Mutating a nanobody against a bacterial antibiotic biosynthesis monooxygenase

Our target is a bacterial antibiotic biosynthesis monooxygenase: MHEGKVHVVALFVAAPGKENELAELLESLVEPTRREAGCIRYDLLRGLPGEAGDFAFVEEWENEATLDAHSRSAHLQAVIPKVVPLLGAPANVARYRQIR

Our starting binder is a nanobody, numbered sequentially along its chain: EVQLVESGGGLVQPGGSLRLSCAASGRKLFFAAMAWFRQAPGQEREFVAGISWLQGKTLYADSVRGRFTNSRDNSKNTLYLQMNSLRAEDTAVYYCAALLNIYVPNIDDPSEYDYWGQGTLVTVSS

The two are predicted to dock like this:
């Protein structure tokens, strides 16, 4: 039952001192994104001490079309310009198929 | 406020080389991608080369692969395009563009880009 579904892991590193502000912006995406058609999972995680990323999204989408619609959604487009200045490293966003 | 400024364009003979630079000024930002596009008179803007910070990927249009090299100077926040073995069909205005949205899968689509430079003219003529 994994055919067509897309998983995403997105990793974020905050600039020094911007961790809480970044967290607030990323949190603001959760409820609007969960209401999108095709959004199966959209979880915001905080990195444990020593890990490479400060925050992560773990996502699951019905198909590539629904993920593409998310990338163009009003709430994501409004927040991304505010997120980028708070980053301490380039964001890392990768797509996956579930295999087990 | 972010501004992109291209430089390095000019007149060059077929077979020659040029190096284009694109400097980003204003607030320091970690873009998801930066790319070069070009536009010849009467044609649509076309993708030339791009660097995606997502997965460290460099992408080239088929027409320039092997002749152009895209690179970035991390210390200067500057994107470079080394253009070798230039041909008449490379004549165009070259634009630097930057993309904020980390969820865009195709960095070769000009409609996805948020910031654009003013362009620099490259003329390849004998």
């Amino acid at each position: 039952m994994h055919e067509g579904k897309v998983h995403v892991v997105a990793l974020f590193v905050a600039a020094p001192g911007k961790e809480n502000e970044l967290a607030e912006l990323l949190e603001s995406l959760v409820e609007p994104t969960r209401r999108e058609a095709g959004c199966i999972r959209y979880d915001l995680l905080r990195g444990l001490p020593g890990e490479a990323g400060d925050f992560a999204f773990v996502e699951e989408w019905e198909n590539e079309a629904t993920l593409d619609a998310h990338s163009r959604s009003a709430h994501l487009q409004a927040v991304i310009p505010k997120v980028v200045p708070l980053l301490g490293a380039p964001a890392n966003v990768a797509r996956y198929r579930q295999i087990r | 406020e972010v501004q992109l400024v291209e430089s390095g364009g000019g007149l060059v003979q077929p077979g020659g080389s040029l190096r284009l630079s694109c400097a980003a000024s204003g607030r320091k930002l970690f873009f998801a991608a930066m790319a070069w596009f070009r536009q010849a008179p009467g044609q649509e803007r076309e993708f030339v080369a791009g660097i995606s910070w997502l997965q460290g990927k460099t992408l080239y249009a088929d027409s320039v692969r092997g002749r152009f090299t895209n690179s970035r100077d991390n210390s200067k926040n500057t994107l470079y395009l080394q253009m070798n073995s230039l041909r008449a069909e490379d004549t165009a205005v070259y634009y630097c563009a930057a993309l904020l949205n980390i969820y865009v899968p195709n960095i070769d689509d000009p409609s996805e880009y948020d910031y654009w430079g003013q362009g620099t003219l490259v003329t390849v003529s004998s």

All structures and binding outcomes here are computed predictions about the interface, and none has been checked by experiment.

Candidate 1. We begin with methionine in place of Leu29, in the binder's CDR1 loop. Our template, the best design so far, is the starting nanobody, which has no reliable pose to show what the leucine touches. The binder with Met29 is predicted to bind about as avidly as the template. The methionine rests on the target's Val84 and Pro85, a reasonable hydrophobic match, but we keep the template.

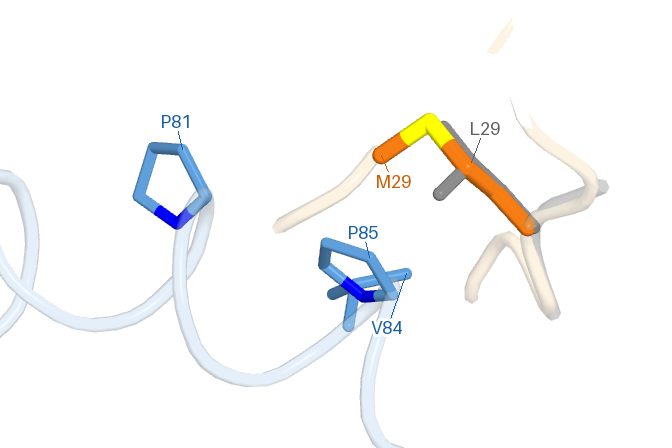
Methionine in place of Leu29 near target Pro81, Val84 and Pro85, with the old side chain gray, the new one orange and target residues blue. Throughout, dashed lines are the polar contacts of just the one model drawn; the text goes by what most predictions agree on, which may be fewer bonds.

Candidate 2. Next come isoleucine in place of Leu29 and, in CDR3, valine in place of Tyr103, with the old contacts again unknown. Carrying these mutations, the binder is expected to attach less firmly. No dependable pose emerges. Losing a large aromatic ring may matter, but we cannot separate the two changes.

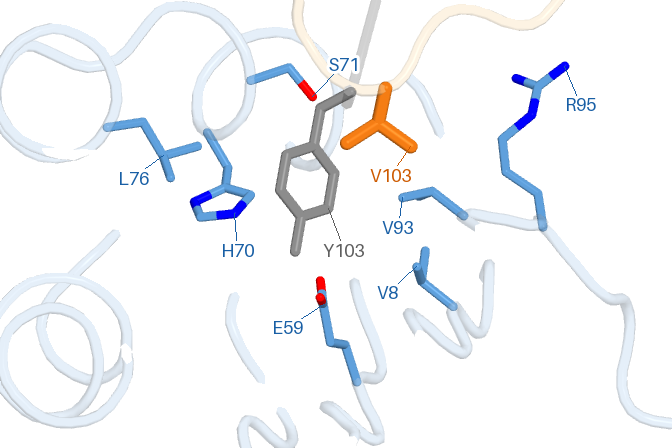
Valine in place of Tyr103, with target Glu59, His70 and Leu76.

Candidate 3. Now take proline in place of Leu54 in CDR2 and phenylalanine in place of Leu100 in CDR3. Neither leucine has known partners. Against the template, this variant loses on predicted affinity. Proline restricts the backbone and phenylalanine adds bulk, but without a trustworthy pose the cause stays open.

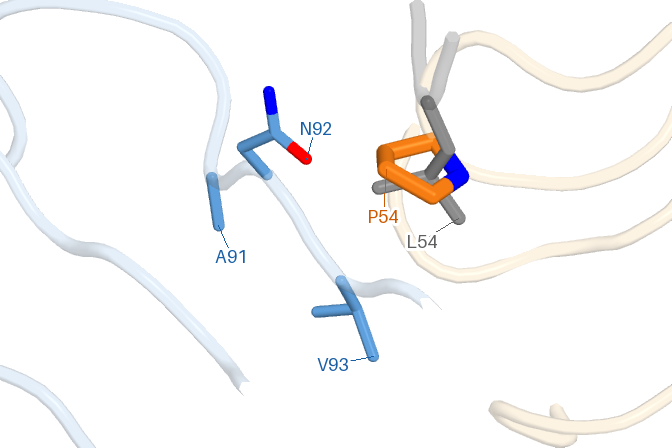
Proline in place of Leu54, with target Ala91, Asn92 and Val93.

Candidate 4. Here we have methionine in place of both Phe30 and Leu100, and leucine in place of Ile102. In the prediction, this form performs worse than the template. Its placement remains uncertain. All three positions stay hydrophobic, which suggests that shape matters as well as greasiness.

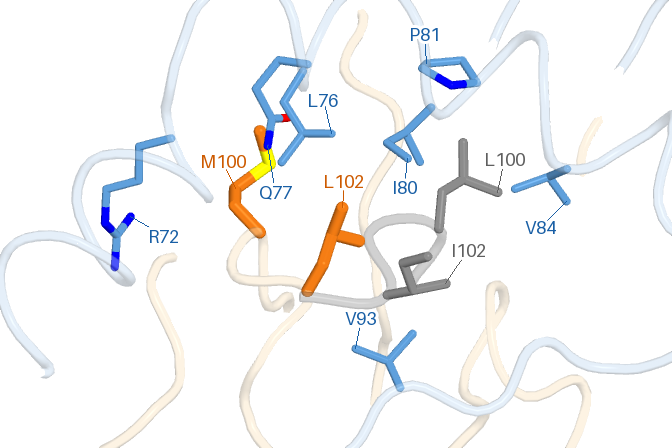
Leucine in place of Ile102 and methionine in place of Leu100, with target Leu76, Ile80 and Val84.

Candidate 5. This one has tyrosine in place of Arg27, methionine in place of Phe30 and alanine in place of Leu100. The binder with these mutations is expected to bind less avidly than the template. Alanine removes hydrophobic surface, a possible cost, though we have no reliable contacts to check that against.

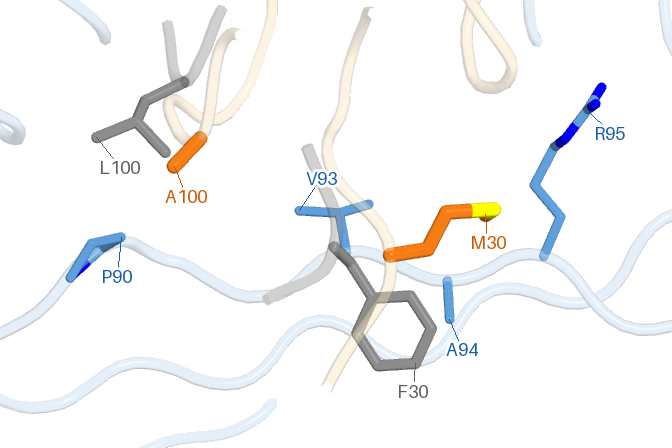
Methionine in place of Phe30 and alanine in place of Leu100, with the old binder laid onto the new pose near target Pro90, Val93 and Arg95.

Candidate 6. Within CDR3, we try arginine in place of Ile102, alanine in place of Pro105 and lysine in place of Glu112. So changed, the binder is predicted to attach less firmly. The loop becomes more positive and probably more flexible, but no settled pose tells us whether either is responsible.

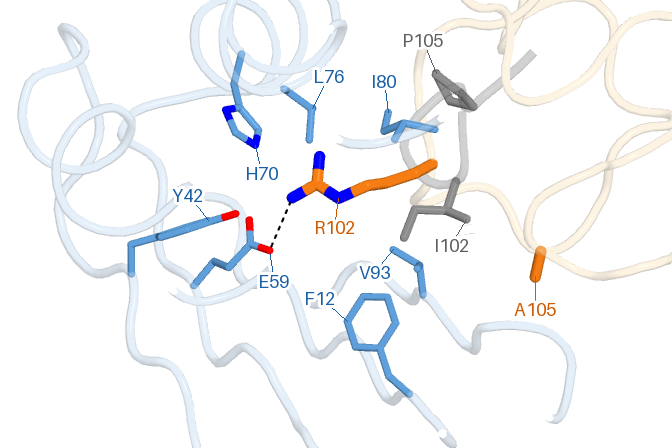
Arginine in place of Ile102 and alanine in place of Pro105, with target Phe12, Glu59 and Ile80.

Candidate 7. Consider tryptophan in place of Leu29, tyrosine in place of Leu100 and leucine in place of Ile102. Against the template, the variant roughly ties on computed affinity. Extra aromatic rings at these positions yield no convincing pose, and the starting nanobody remains our template.

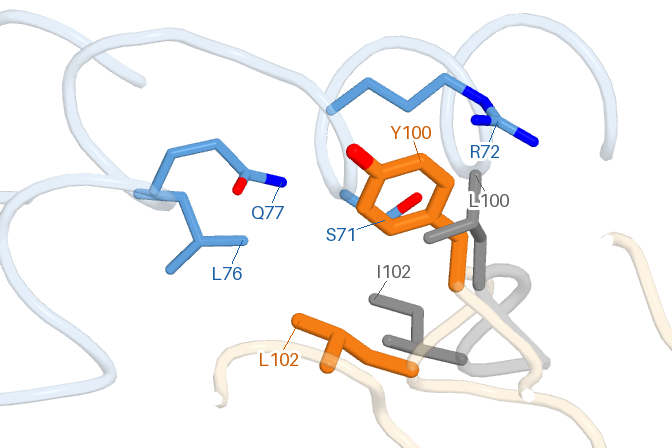
Leucine in place of Ile102 and tyrosine in place of Leu100, with the old binder laid onto the new pose near target Ser71, Arg72 and Leu76.

Candidate 8. Now we put tryptophan in place of Tyr103, whose partners are likewise unknown. This form is predicted to perform better than the template, and it takes over that role. We now have a defined pose. Trp103 lies against the target's strand residues Phe12 and Phe57 and its helical residues His70, Ser71, Leu76 and Ile80, and it hydrogen bonds to target Glu59. The larger ring probably fills this mostly hydrophobic pocket more completely, while its NH suits the acidic side chain.

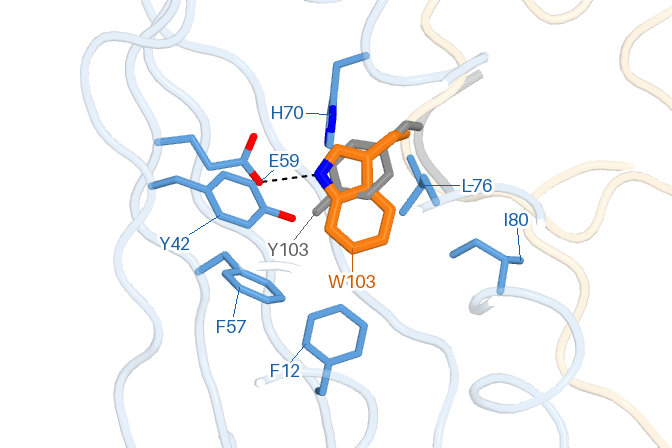
Tryptophan in place of Tyr103, with target Phe12, Phe57, Glu59, His70, Leu76 and Ile80.

Candidate 9. We try methionine in place of Phe30 and glutamine in place of Leu54. The phenylalanine covers the target loop of Leu87, Gly88, Ala89 and Pro90, while the leucine has no consistent partner. This binder is expected to bind less avidly than the template. The pose becomes uncertain again. A flexible methionine may cover that loop less well than a flat ring, although the glutamine could contribute.

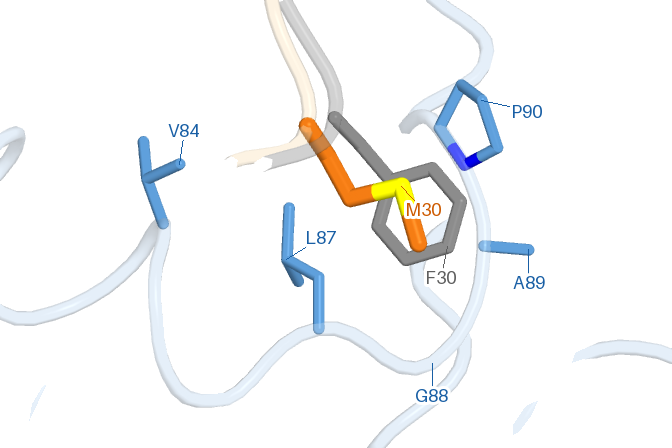
Methionine in place of Phe30, with target Val84 and the loop from Leu87 to Pro90.

Candidate 10. Next are serine in place of Gln55, aspartate in place of Pro105 and glycine in place of Asp109. In the template, Gln55 grazes target Val93, Pro105 leans on target Asp68, and Asp109 forms a salt bridge with target Arg72. Carrying these mutations, the binder is predicted to attach far less firmly. It can no longer be placed reliably. Plausibly, the new aspartate repels Asp68 while the glycine forfeits the salt bridge, but neither is tested alone.

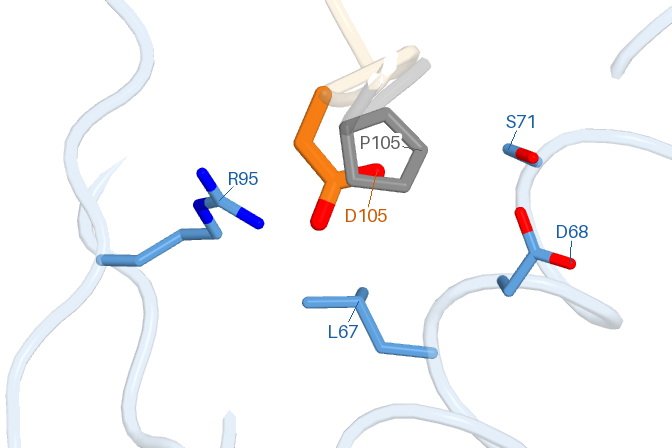
Aspartate in place of Pro105, laid onto the template's pose near target Asp68, Ser71 and Arg95.

Candidate 11. Take glycine in place of Gln55, which only brushes target Val93, and proline in place of Ile102, which touches target Phe12, Ala91 and Val93. Against the template, this variant wins on predicted affinity by a wide margin, and we carry both mutations forward. Gly55 makes no steady contact. Pro102 keeps Ala91 and Val93 but gives up Phe12, while the binder's Trp103 now reaches Val93 too. Proline may hold CDR3 in a shape that seats the tryptophan well, though the glycine could share the credit.

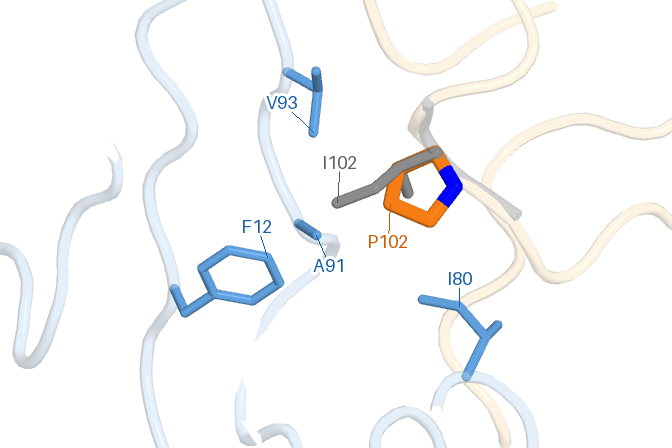
Proline in place of Ile102, with target Phe12, Ile80, Ala91 and Val93.

Candidate 12. Here the only mutation is glutamate in place of Phe30, whose ring lies along the target loop from Leu87 to Pro90. The glutamate form is modelled to perform worse than the template. Glu30 finds no stable partner. The binder's Phe31 takes over part of that loop, but its Leu29 loses target Val84 and Pro85, and its Trp53 loses target Pro90. A carboxylate seems poorly suited to a surface of nonpolar side chains and backbone.

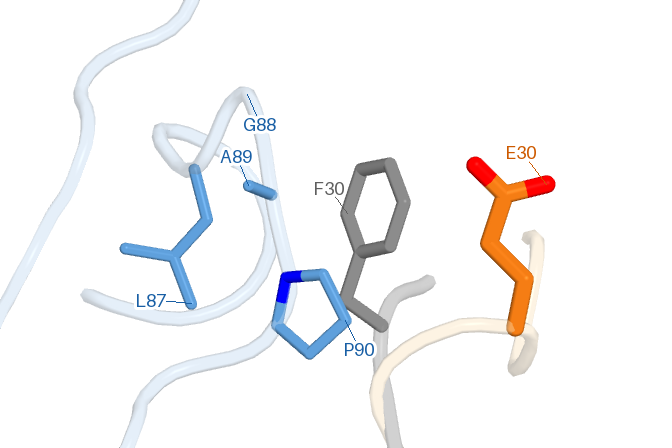
Glutamate in place of Phe30, with target Leu87, Gly88, Ala89 and Pro90.

Candidate 13. All three binding loops change, with histidine in place of Arg27 and leucine in place of both Trp53 and Pro102. On the target, the arginine touches Pro85, the tryptophan Pro90, and the proline Ala91 and Val93. This binder is predicted to bind far less avidly than the template. No credible pose remains. Loosening CDR3 while removing a ring from Pro90 could explain that, but we cannot apportion the loss.

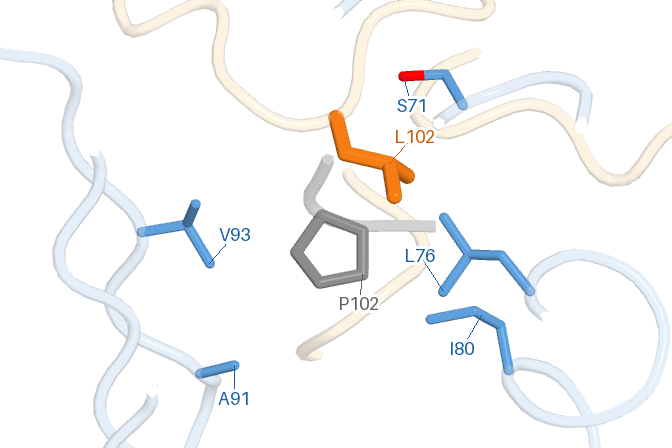
Leucine in place of Pro102, with target Ile80, Ala91 and Val93.

Candidate 14. In CDR1, we put glycine in place of Leu29, tyrosine in place of Phe30 and proline in place of Phe31. Leu29 sits on target Val84 and Pro85, Phe30 covers target Leu87 through Pro90, and Phe31 has no lasting contact. Carrying all three, the binder is expected to attach more firmly, and it becomes the template. Tyr30 preserves the ring's contacts and adds a hydrogen bond to the backbone of target Gly88, while Gly29 and Pro31 only skim the surface. Elsewhere, binder Leu54 gains target Pro90 and binder Pro102 gains target Ile80, although the salt bridge from binder Glu112 to target Arg72 goes. The hydrogen bond is an attractive explanation, but a reshaped CDR1 backbone may matter as much.

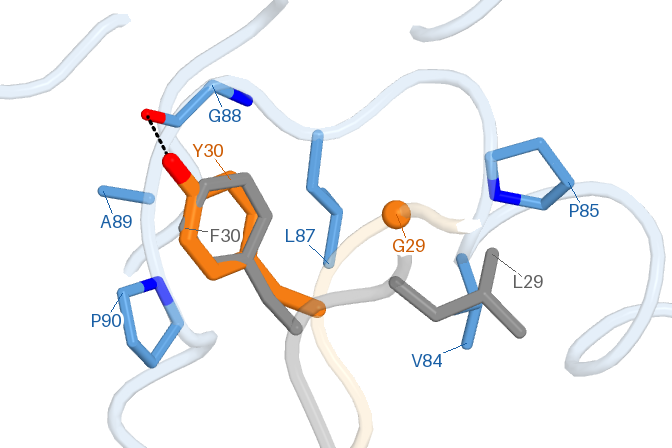
Tyrosine in place of Phe30 and glycine in place of Leu29, with target Val84, Pro85 and Leu87 through Pro90.

Candidate 15. Now consider asparagine in place of Tyr30, valine in place of Trp53 and threonine in place of Asn101. Both rings touch target Pro90, with Tyr30 also bonding to target Gly88. Asn101 meets target Ile80 and hydrogen bonds to the backbone of target Ser71. Against the template, the variant loses heavily on predicted affinity. Its pose is unresolved, perhaps because two broad rings disappear while both backbone hydrogen bonds are put at risk.

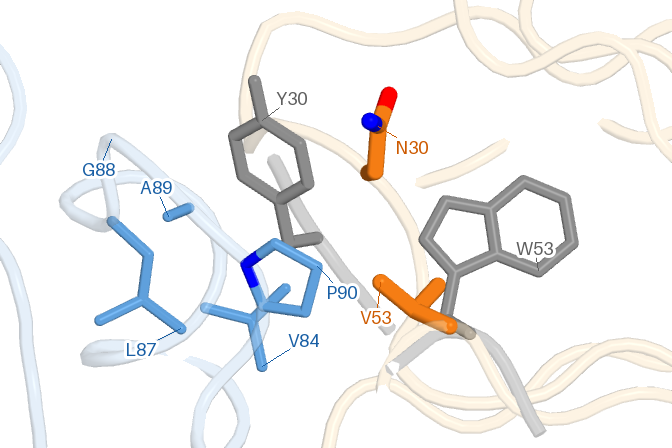
Asparagine in place of Tyr30 and valine in place of Trp53, laid onto the template's pose near target Leu87 through Pro90.

Candidate 16. We try valine in place of Tyr30, isoleucine in place of Leu54 and tyrosine in place of Glu112. Tyr30 spans target Leu87 through Pro90, Leu54 meets target Pro90 and Asn92, and Glu112 hardly reaches target Arg72. In the model, this form performs worse than the template. Val30 holds only Pro90, while Ile54 keeps the leucine's partners. Tyr112 lies against Arg72 and hydrogen bonds to it, and that arginine also gains a salt bridge from binder Asp109 and a hydrogen bond from binder Ser111. However, the binder's Pro102 and Pro105 lose target Ile80 and Arg95, respectively. The polar gains apparently fail to repay the lost packing.

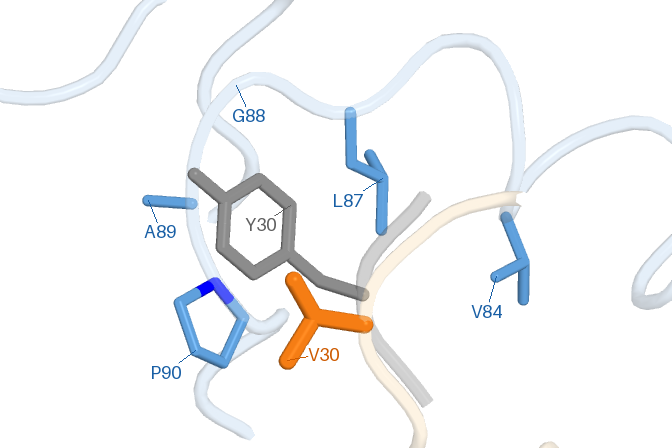
Valine in place of Tyr30, with target Val84 and Leu87 through Pro90.

Candidate 17. Here is arginine in place of Tyr30 on its own, replacing the ring that covers the target loop and bonds to its Gly88. The binder with Arg30 is predicted to bind far less avidly than the template. Arginine retains only target Pro90, the hydrogen bond is gone, and binder Pro102 loses target Ile80. Since both charges have now fared poorly here as single mutations, we infer that this loop prefers a neutral aromatic ring.

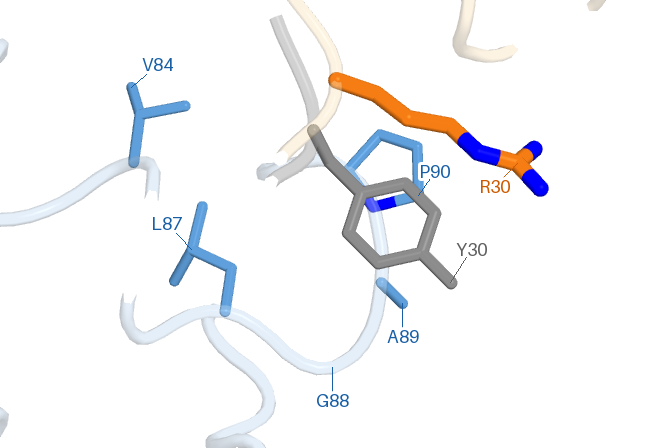
Arginine in place of Tyr30, with target Leu87, Gly88, Ala89 and Pro90.

Candidate 18. Next come phenylalanine in place of Gly29, asparagine in place of Leu100 and lysine in place of Trp103. Gly29 grazes target Val84 and Pro85, Leu100 rests on target Pro81 and Val84, and Trp103 fills the pocket around target Phe12 and Glu59. With these mutations, the binder is expected to attach far less firmly. We get no reliable pose. Lysine could in principle pair with Glu59, but it probably cannot replace the ring's broad surface, and the other mutations may add to the cost.

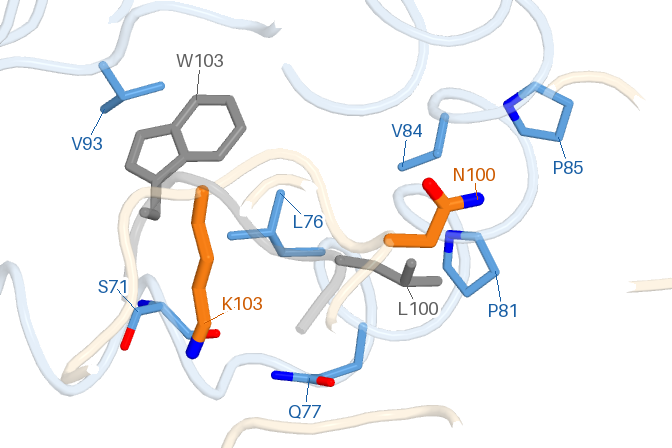
Lysine in place of Trp103 and asparagine in place of Leu100, laid onto the template's pose near target Leu76, Pro81 and Val84.

Candidate 19. Take asparagine in place of Trp103, the pocket's occupant, and glutamate in place of Pro105, which lies against target Arg95. This form is predicted to perform far worse than the template. Its position on the target is undefined. Asparagine is probably too small and polar for the pocket, and any attraction between the glutamate and Arg95 seems insufficient to compensate, though the two mutations are not tested separately.

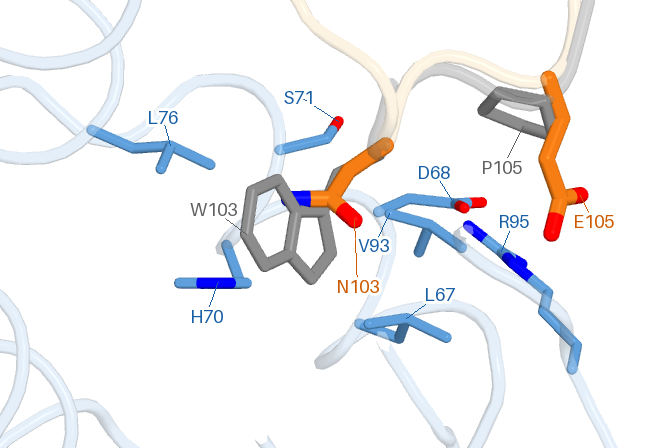
Asparagine in place of Trp103 and glutamate in place of Pro105, laid onto the template's pose near target Asp68, His70 and Arg95.

The best design overall is candidate 14, which differs from the start by Gly29, Tyr30, Pro31, Gly55, Pro102 and Trp103. It is predicted to bind far better than the starting nanobody, and its interface is modelled with moderate confidence.

Here is its sequence: EVQLVESGGGLVQPGGSLRLSCAASGRKGYPAAMAWFRQAPGQEREFVAGISWLGGKTLYADSVRGRFTNSRDNSKNTLYLQMNSLRAEDTAVYYCAALLNPWVPNIDDPSEYDYWGQGTLVTVSS

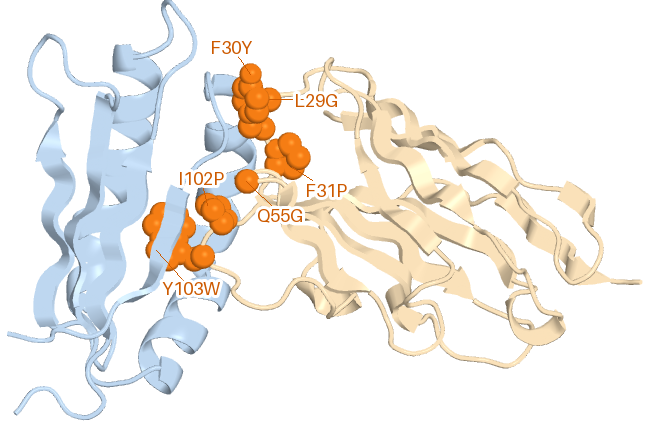
The whole final complex, with the target pale blue, the binder pale orange and the side chains that differ from the start as orange spheres.

So what does this target want? The predictions favor two aromatic anchors on the binder, each supported by single mutations. At position 103, they favor tryptophan, which fills the pocket between the target's strands and helices and hydrogen bonds to its Glu59. At position 30, they favor phenylalanine or tyrosine across the target loop from Leu87 to Pro90, with tyrosine also bonding to the backbone there.

Around these anchors, the evidence comes from combined mutations and is less certain. The favored binder has proline at 102, glycine at 55, and glycine and proline flanking Tyr30, probably for the loop shapes they allow. It keeps hydrophobic Trp53 and Leu54 on target Pro90, Leu100 on target Pro81 and Val84, and Asn101 bonded to the backbone of target Ser71. Its Arg27 and Pro105 add contacts with target Pro85 and Arg95, respectively.

The predictions disfavor either charge at binder position 30, as well as combinations that swap an anchor for a nonaromatic side chain or put an acid at 105. They favor preserving the fit of the two rings over collecting extra polar contacts around the target's Arg72.